Substitutions in a nanobody designed against an antibiotic biosynthesis monooxygenase

Target, antibiotic biosynthesis monooxygenase from Actinomycetes: MSGEVRVLVHHHAEEPEEIRRAYHEVSSALAGVPGMLGNELLESVAGRPGFVVLSRWRDLRSFLAWEQGAEHRRSTAPLRPYQDRDLPVPYAIYQVSAAY

Starting nanobody (VHH), numbered sequentially along the chain: QVQLQESGGGLVQAGGSLRLSCAASGRTDSIYSMGWFRKAPGKEREFVAAIDLEDGSIYYADSVKGRFAFSRDNAKNTVYLQMNSLKPEDTAVYYCVAGTSYYGSLYIAILYKYWGQGTQVTVSS

A model of the two together, with the target as the first chain:
């Protein structure tokens, strides 16, 4: 538990179904990535409209190996146009400090 | 695999200008972003400016927007940072960076795989 990483990337589109389709395409391509524990598409139900892709990683090292590797940009290409450009921090990295 | 060499730092009076350069060599076809971070004593590394090499978009930190201008020479795998209207607060070691980041992640230091050795910029009052 300690040392697990959560990466949150905010997305928005005029047509939300575009994000849902892109998410499924990206996530099906991520099968077998070392250290990835899973990911989710979160849709806002209150506050700012939009989506968050939440990925879960065993540790920071495994996430960085993937993010800095050759396949990262190709695998995420379908989602990248929908990153929320109106947010000051659309991309955040957290380490799990505690969990129950 | 990718080496980054900065140049152009120095001492300048407040209000002055400096131009930083960064030349990339090696497997430069493996990088998709280039940019600048700076580190002042007692502060965390701070994003300054970066380019997404795929679409050419350039991004600036709010603290330098309007004063700094980022540019690129594709033929030489070189990026530049023109720093105008310099303030004492701009005093820092400036690092050239390169990696695979894109818009949403260009300002996150830990995502950059390649770092230059840094060039000192000192702005006196």
């Amino acid at each position: 538990m300690s040392g697990e990483v959560r990466v949150l990337v905010h997305h928005h589109a005029e047509e939300p179904e575009e994000i849902r389709r892109a998410y499924h395409e990206v996530s099906s391509a991520l099968a077998g990535v070392p250290g990835m524990l899973g990911n989710e598409l979160l849709e806002s139900v209150a506050g700012r409209p939009g989506f968050v892709v939440l990925s879960r990683w065993r540790d920071l090292r495994s996430f960085l190996a993937w993010e800095q590797g050759a396949e990262h940009r190709r695998s995420t290409a379908p989602l990248r146009p929908y990153q929320d450009r109106d947010l000051p921090v659309p991309y955040a990295i957290y380490q799990v400090s505690a969990a129950y | 695999q990718v080496q980054l060499q900065e140049s152009g730092g120095g001492l300048v009076q407040a209000g002055g200008s400096l131009r930083l350069s960064c030349a990339a060599s090696g497997r430069t076809d493996s990088i998709y972003s280039m940019g600048w971070f700076r580190k002042a004593p007692g502060k965390e590394r701070e994003f300054v400016a970066a380019i997404d090499l795929e679409d050419g978009s350039i991004y600036y930190a709010d603290s330098v927007k309007g004063r700094f201008a980022f540019s690129r020479d594709n033929a030489k795998n070189t990026v530049y940072l023109q720093m105008n209207s310099l303030k004492p607060e701009d005093t820092a070691v400036y690092y050239c960076v390169a990696g695979t980041s894109y818009y949403g992640s260009l300002y996150i230091a830990i995502l950059y795989k390649y770092w230059g050795q840094g060039t000192q910029v000192t702005v006196s009052s």

All structures and binding effects described here were computed and would have to be confirmed by experiment.

1. The CDR3 mutant p.Tyr102Phe/p.Tyr107Arg was predicted to strongly destabilize the complex relative to the starting nanobody, which remained the incumbent. Tyr102 had rested against target His72, Arg80 and Gln83, whereas phenylalanine, lacking the hydroxyl, lay against target Arg73. Arg107 gave up the tyrosine's packing on target Val89 and only grazed Pro88. Two hydrogen bonds to target Arg85 also disappeared, suggesting a disturbance beyond the substituted positions.

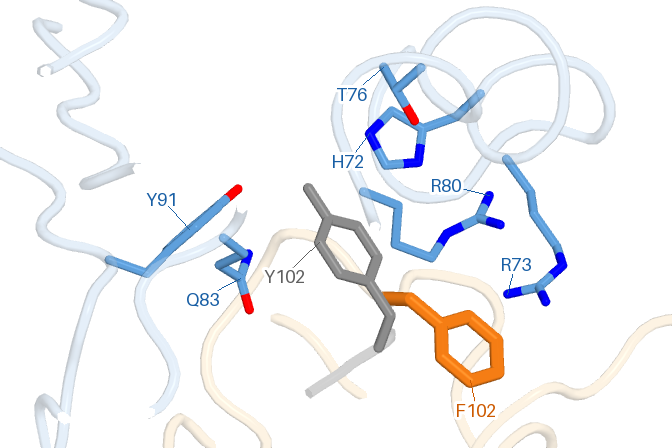
The p.Tyr102Phe substitution near target His72, Arg73, Arg80 and Gln83, with the old side chain gray, the new one orange and target residues blue. Each close-up shows one of several predicted models, with close polar atoms joined by dashes; a bond that most other predictions lack is treated as absent in the text.

2. For p.Tyr103Lys/p.Gly104Pro, the prediction was a severely destabilized complex, and no reliable binding mode emerged. In the incumbent, Tyr103 packed on target Arg85 and hydrogen-bonded to its backbone, while the Gly104 backbone bonded to target Gln83. Lysine may have been repelled by the arginine, and proline, which has no amide hydrogen, may have constrained CDR3 unfavorably.

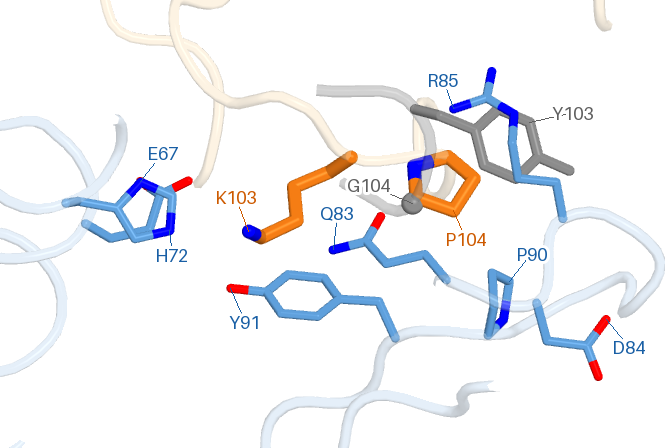
The p.Tyr103Lys/p.Gly104Pro substitutions beside target Gln83, Asp84 and Arg85.

3. Mutant p.Tyr102Asp/p.Ser105Ala was predicted to stabilize the complex and became the incumbent. In place of the tyrosine's packing contacts alone, Asp102 made a salt bridge with target Arg80 and a hydrogen bond to Gln83, although nanobody Glu54 lost its own bridge to Arg80. Ala105 packed on target Tyr91 as serine had. A carboxylate plausibly suited this basic patch, but its contribution was not separated from the alanine's.

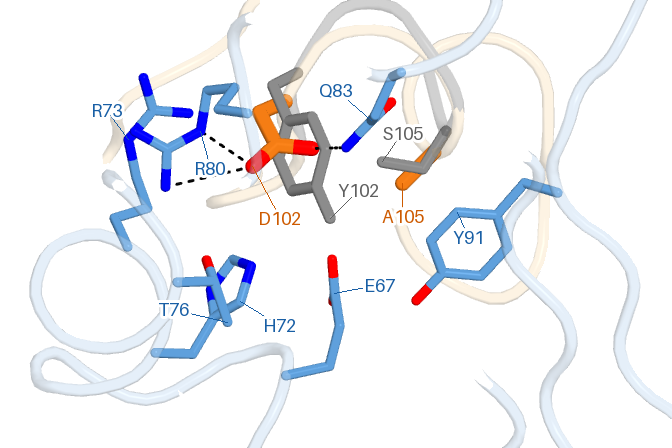
The p.Tyr102Asp/p.Ser105Ala substitutions with target Arg73, Arg80, Gln83 and Tyr91.

4. The p.Thr100Leu/p.Tyr107Phe pair was predicted to destabilize the complex. Thr100 had hydrogen-bonded to the backbone of target Glu67 and packed on Gln68; leucine, with no polar group in its side chain, merely brushed this region. Nanobody Leu111 also lost its backbone bond to target Gln68. Phe107 packed on target Val89 more closely than tyrosine had, apparently without making up the loss.

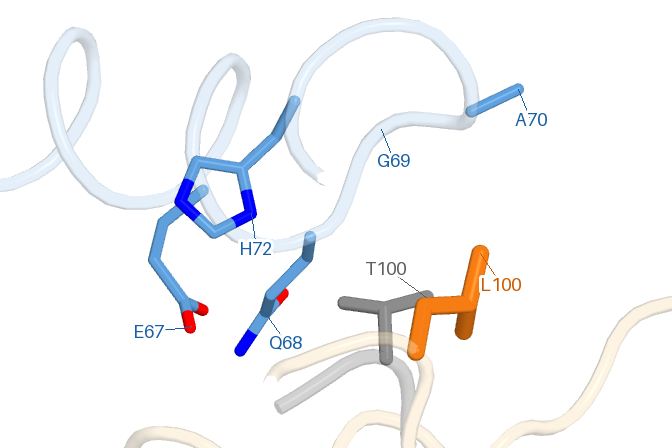
The p.Thr100Leu substitution beside target Glu67, Gln68, Gly69 and Ala70.

5. With p.Tyr103Phe/p.Ile108Thr, the complex was predicted to be much less stable. Tyr103 had spanned target Gln83, Arg85 and Pro90, but phenylalanine retained only Arg85. Ile108 had covered the target strand residues Tyr91 and Ile93, whereas the smaller, polar threonine scarcely reached Ile93. Reduced packing at either site could have been responsible.

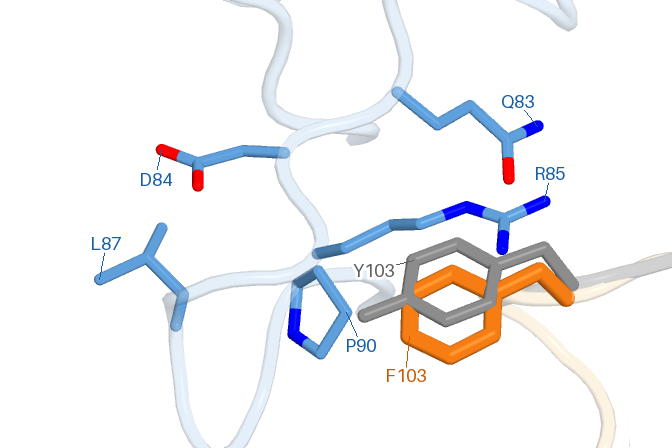
The p.Tyr103Phe substitution near target Gln83, Arg85 and Pro90.

6. Mutant p.Tyr103Ile/p.Gly104Ile was predicted to stabilize the complex, and it replaced the incumbent. Ile103 kept only the contact with target Arg85. Ile104, however, exchanged glycine's backbone bond to target Gln83 for packing against Gln83, Arg85, Pro90 and Tyr91, presumably filling space that glycine had left empty. New salt bridges also joined nanobody Asp55 to target Arg85 and nanobody Asp102 to target Arg73.

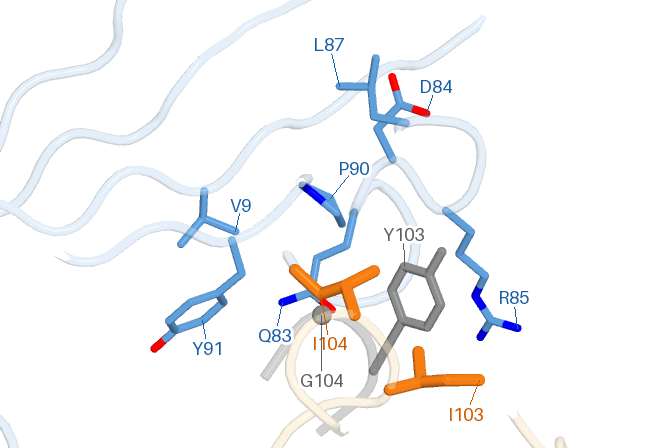
The p.Tyr103Ile/p.Gly104Ile substitutions among target Gln83, Arg85, Pro90 and Tyr91.

7. Large destabilization was predicted for p.Asp102Tyr/p.Ile104Leu, which could not be placed on the target with confidence. Restoring tyrosine removed the carboxylate that had bridged target Arg73 and Arg80. Leucine, although the same size as isoleucine, branches farther from the backbone and may have fitted differently between target Gln83 and Tyr91.

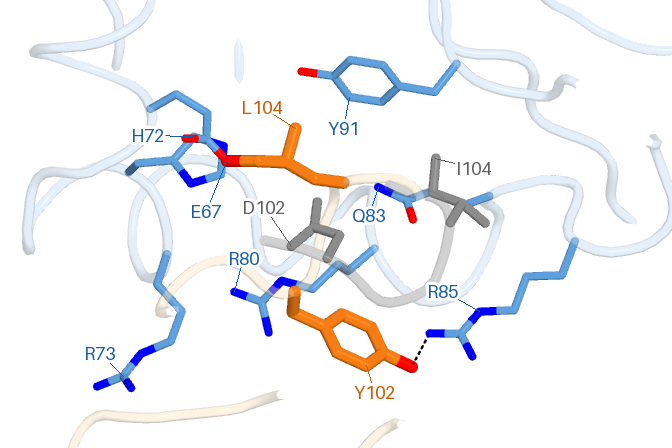
The p.Asp102Tyr/p.Ile104Leu substitutions with target Arg73, Arg80, Gln83 and Tyr91.

8. The substitutions p.Thr100Tyr/p.Ile110Tyr were predicted to destabilize the complex. Tyr100 lay along target Gln68, Gly69 and Ala70 and made a backbone bond to His72, but lacked threonine's bond to the Glu67 backbone. Tyr110 kept its backbone bond to target Gln68 while losing isoleucine's packing on Leu60 and Ile93. As in mutant 4, enlargement of residue 100 coincided with loss of the bond between nanobody Leu111 and target Gln68.

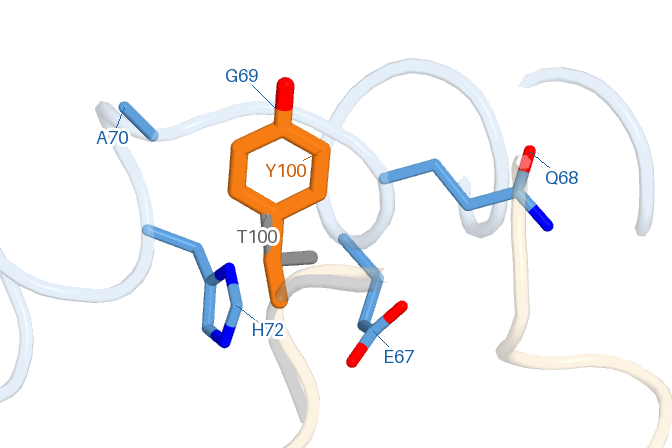
The p.Thr100Tyr substitution beside target Glu67, Gln68, Gly69, Ala70 and His72.

9. The combination p.Ile103Tyr/p.Tyr107Arg was predicted to stabilize the complex and was carried forward as the incumbent. The restored Tyr103 packed on target Arg85, as isoleucine had. Tyr107 had packed on target Pro90 and bonded to the Tyr91 backbone; arginine instead bonded to the backbone of Pro88. In CDR2, Ser57 gained a hydrogen bond to target Arg85. Arg107 had also been present in mutant 1, so its effect may have depended on the accompanying residues.

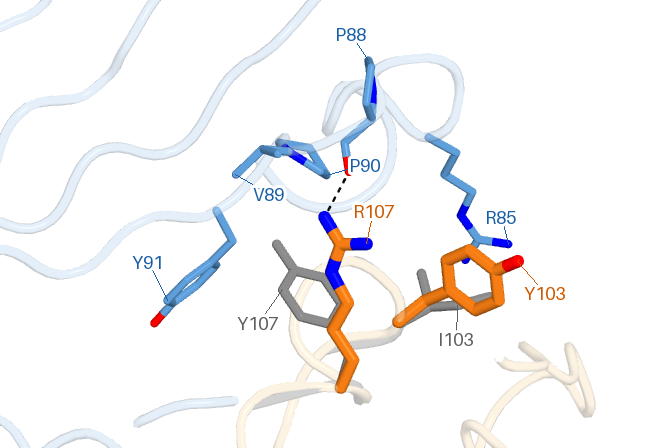
The p.Ile103Tyr/p.Tyr107Arg substitutions along target Arg85, Pro88, Val89, Pro90 and Tyr91.

10. Mutant p.Asp52Ser/p.Ile108Thr was predicted to destabilize the complex markedly. Asp52 in CDR2 had formed a salt bridge with target Arg73, and the neutral serine made no lasting contact. Thr108 still packed on target Tyr91 and added a hydrogen bond to it, but nanobody Thr100 lost contacts with target Glu67 and Gln68. The missing charge was a plausible cause, although Thr108 had also featured in the unfavorable mutant 5.

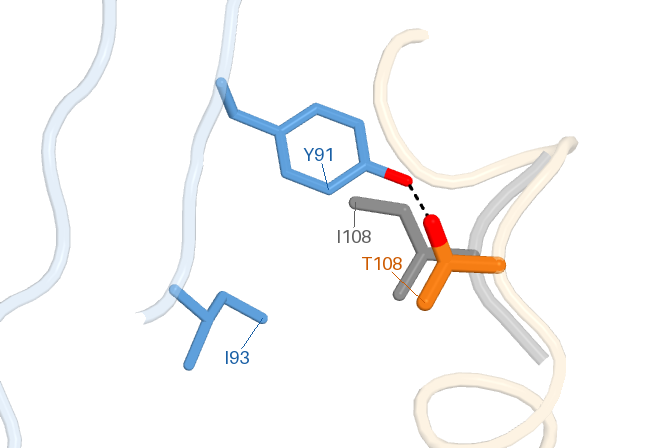
The p.Ile108Thr substitution beside target Tyr91 and Ile93.

11. A far less stable complex was predicted for p.Tyr103Phe/p.Leu111Phe, with no dependable pose. Leu111 had nestled between target Phe63 and Glu67 on a helix and Tyr91 and Ile93 on a strand, with its backbone bonded to Gln68. A rigid ring may have fitted this site poorly, though the simultaneous loss of the Tyr103 hydroxyl near target Arg85 prevented attribution.

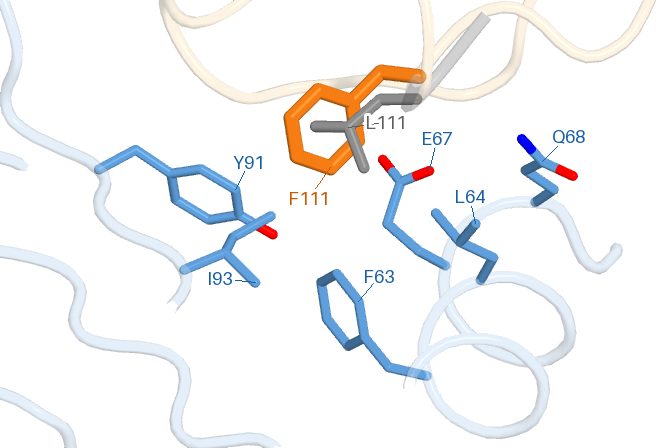
The p.Leu111Phe substitution among target Phe63, Glu67, Gln68, Tyr91 and Ile93.

12. The CDR1 and CDR2 substitutions p.Tyr32Arg/p.Asp52Asn were predicted to destabilize the complex severely, leaving the binding mode unresolved. Both original residues had engaged target Arg73, Tyr32 by packing and Asp52 by a salt bridge. Introducing a positive charge while neutralizing a negative one probably made this surface inhospitable to the arginine.

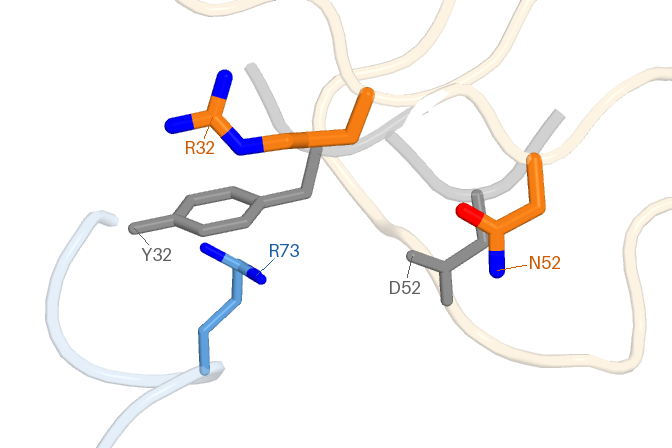
The p.Tyr32Arg/p.Asp52Asn substitutions beside target Arg73.

13. Mutant p.Tyr32Glu/p.Tyr112Arg was predicted to be strongly destabilizing and yielded no trustworthy pose. Glutamate offered a charge complementary to target Arg73 but removed the ring that had packed against it, which may have mattered more. Tyr112 in CDR3 had only skimmed target Gln68, so its interface contacts offered little explanation.

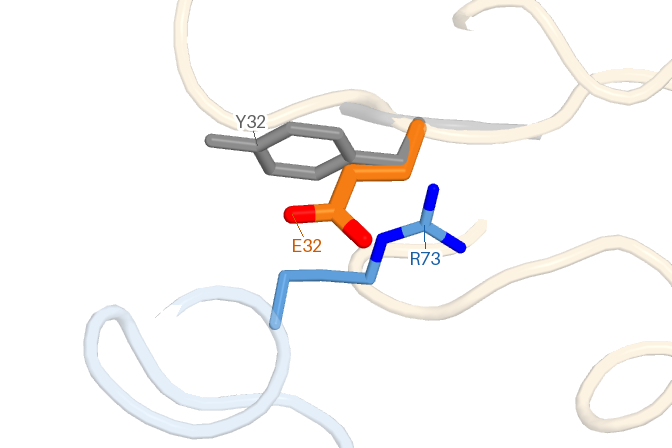
The p.Tyr32Glu substitution beside target Arg73, with the mutant superimposed on the incumbent's pose.

14. The p.Thr100Gly/p.Ile108Leu mutant was predicted to destabilize the complex substantially. Thr100 had hydrogen-bonded to target Glu67 and His72 and packed on Gln68, while glycine made only glancing contact with His72 and Arg73. Leu108 preserved the packing on target Tyr91, but nanobody Arg107 lost its bond to target Pro88. Together with mutants 4 and 8, this suggested that position 100 favored a small side chain able to form hydrogen bonds.

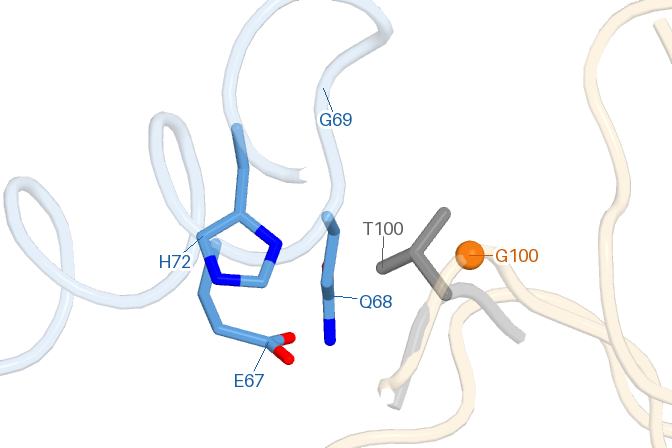
The p.Thr100Gly substitution near target Glu67, Gln68 and His72.

15. For p.Tyr103Arg/p.Ala105Tyr, pronounced destabilization was predicted. Arg103 added hydrogen bonds to target Gln83 and the Arg80 backbone, but brought its positive charge close to Arg85, where tyrosine had simply packed. Tyr105 extended beyond alanine's contact with target Tyr91 to reach Glu67. Nanobody Asp102 lost its salt bridge to target Arg73, and Ile104 its packing on target Arg85. Repulsion, crowding or both may have outweighed the new contacts.

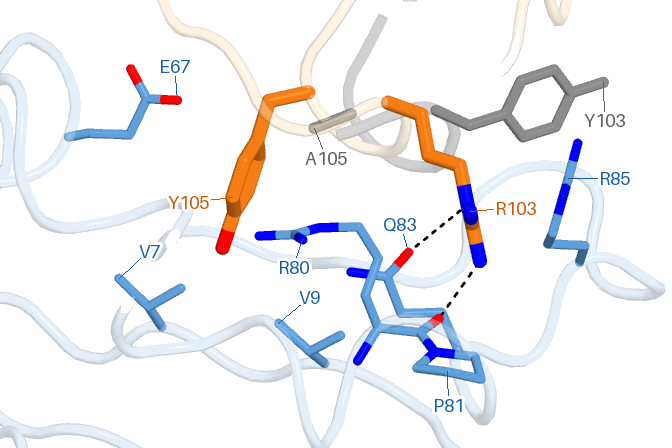
The p.Tyr103Arg/p.Ala105Tyr substitutions with target Glu67, Arg80, Gln83 and Arg85.

16. The pair p.Asp52Glu/p.Tyr112Glu was predicted to destabilize the complex greatly, and no credible pose was obtained. Glu52 retained the charge that had paired with target Arg73, but its extra methylene may have misplaced the carboxylate. Alternatively, since both mutants that replaced Tyr112 lost a defined pose, that residue may have supported CDR3 despite its marginal contact with target Gln68.

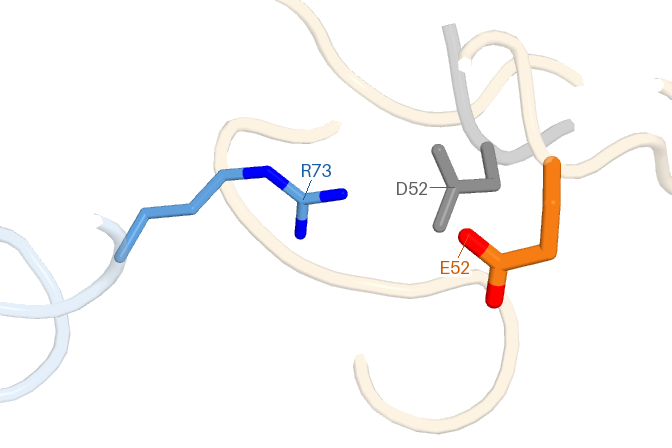
The p.Asp52Glu substitution beside target Arg73.

17. With p.Ile108Leu/p.Leu111Phe, the complex was predicted to lose much of its stability. Leu108 packed on target Tyr91 like isoleucine. Phe111 kept target Glu67, Tyr91 and Ile93 but lost Phe63 and the backbone bond to Gln68, as though the ring could not settle where leucine had. The salt bridge between nanobody Asp52 and target Arg73 was also lost.

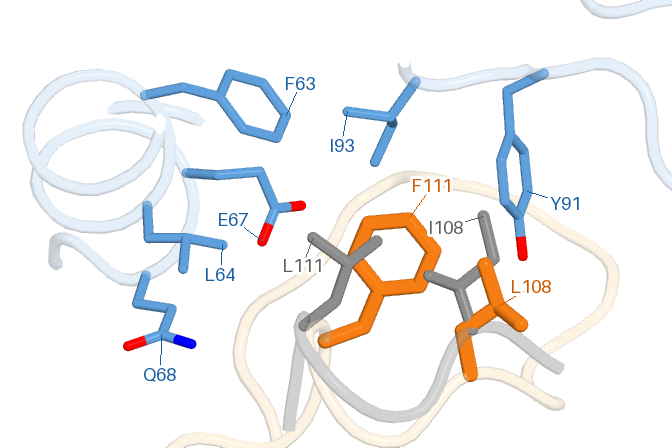
The p.Ile108Leu/p.Leu111Phe substitutions with target Phe63, Glu67, Gln68, Tyr91 and Ile93.

18. Mutant p.Tyr103Phe/p.Leu111Val was predicted to strongly destabilize the complex. Phe103 still packed on target Arg85, but the shorter Val111 touched only target Glu67, giving up Phe63, Tyr91, Ile93 and the backbone bond to Gln68. Valine thus appeared too small for a site that phenylalanine had also fitted poorly, although Phe103 could have contributed.

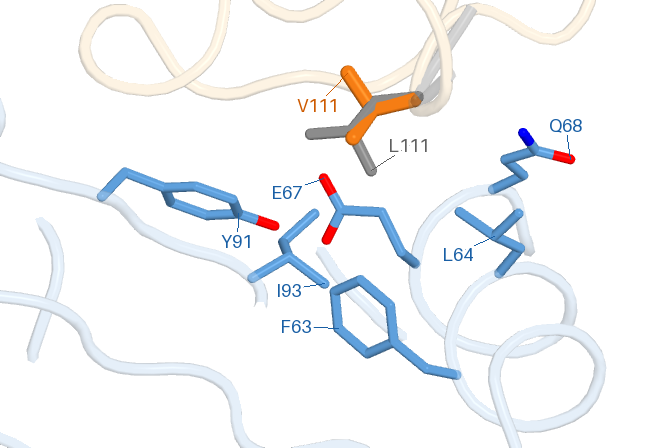
The p.Leu111Val substitution among target Phe63, Glu67, Gln68, Tyr91 and Ile93.

The best design overall was mutant 9, which carried p.Tyr102Asp/p.Gly104Ile/p.Ser105Ala/p.Tyr107Arg relative to the start. It was predicted to form a far more stable complex, with a confidently modelled interface.

Final nanobody: QVQLQESGGGLVQAGGSLRLSCAASGRTDSIYSMGWFRKAPGKEREFVAAIDLEDGSIYYADSVKGRFAFSRDNAKNTVYLQMNSLKPEDTAVYYCVAGTSDYIALRIAILYKYWGQGTQVTVSS

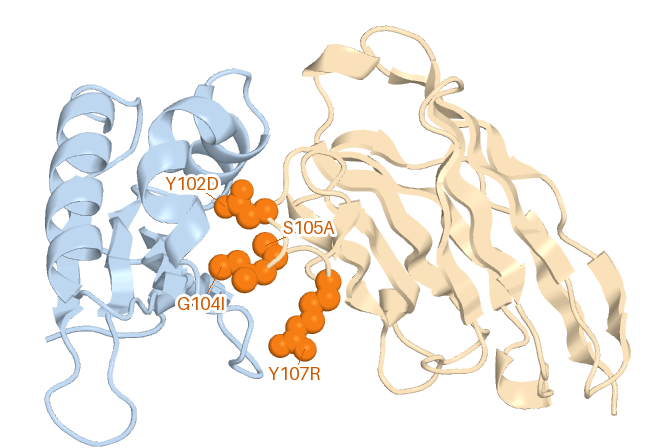
The final complex, with the target pale blue, the nanobody pale orange and side chains that differ from the start as orange spheres.

Because substitutions were made in pairs, preferences at single positions remained inferences. The predictions favored carboxylates facing the target's arginines: Asp52, Glu54 and Asp102 at Arg73, Asp102 also at Arg80, and Asp55 at Arg85. Tyrosines at nanobody positions 32 and 103 supplied packing against target Arg73 and Arg85, respectively, with isoleucine also tolerated at 103. On the target's more hydrophobic surface, the predictions favored aliphatic side chains of matching shape: Ile104 against Pro90 and Tyr91, Ala105 and Ile108 on Tyr91, Ile110 on Leu60, and Leu111 between Phe63, Tyr91 and Ile93. The small, polar Thr100 and the backbones of residues 110 and 111 engaged target Glu67 and Gln68, while Arg107 reached the backbone of target Pro88.

The predictions argued against positive charge at nanobody positions 32 and 103, removal of the aspartates at 52 and 102, and phenylalanine at 103. They also disfavored bulky residues or glycine at 100, charged replacements for Tyr112, and changes of size or branching at 108, 110 and 111.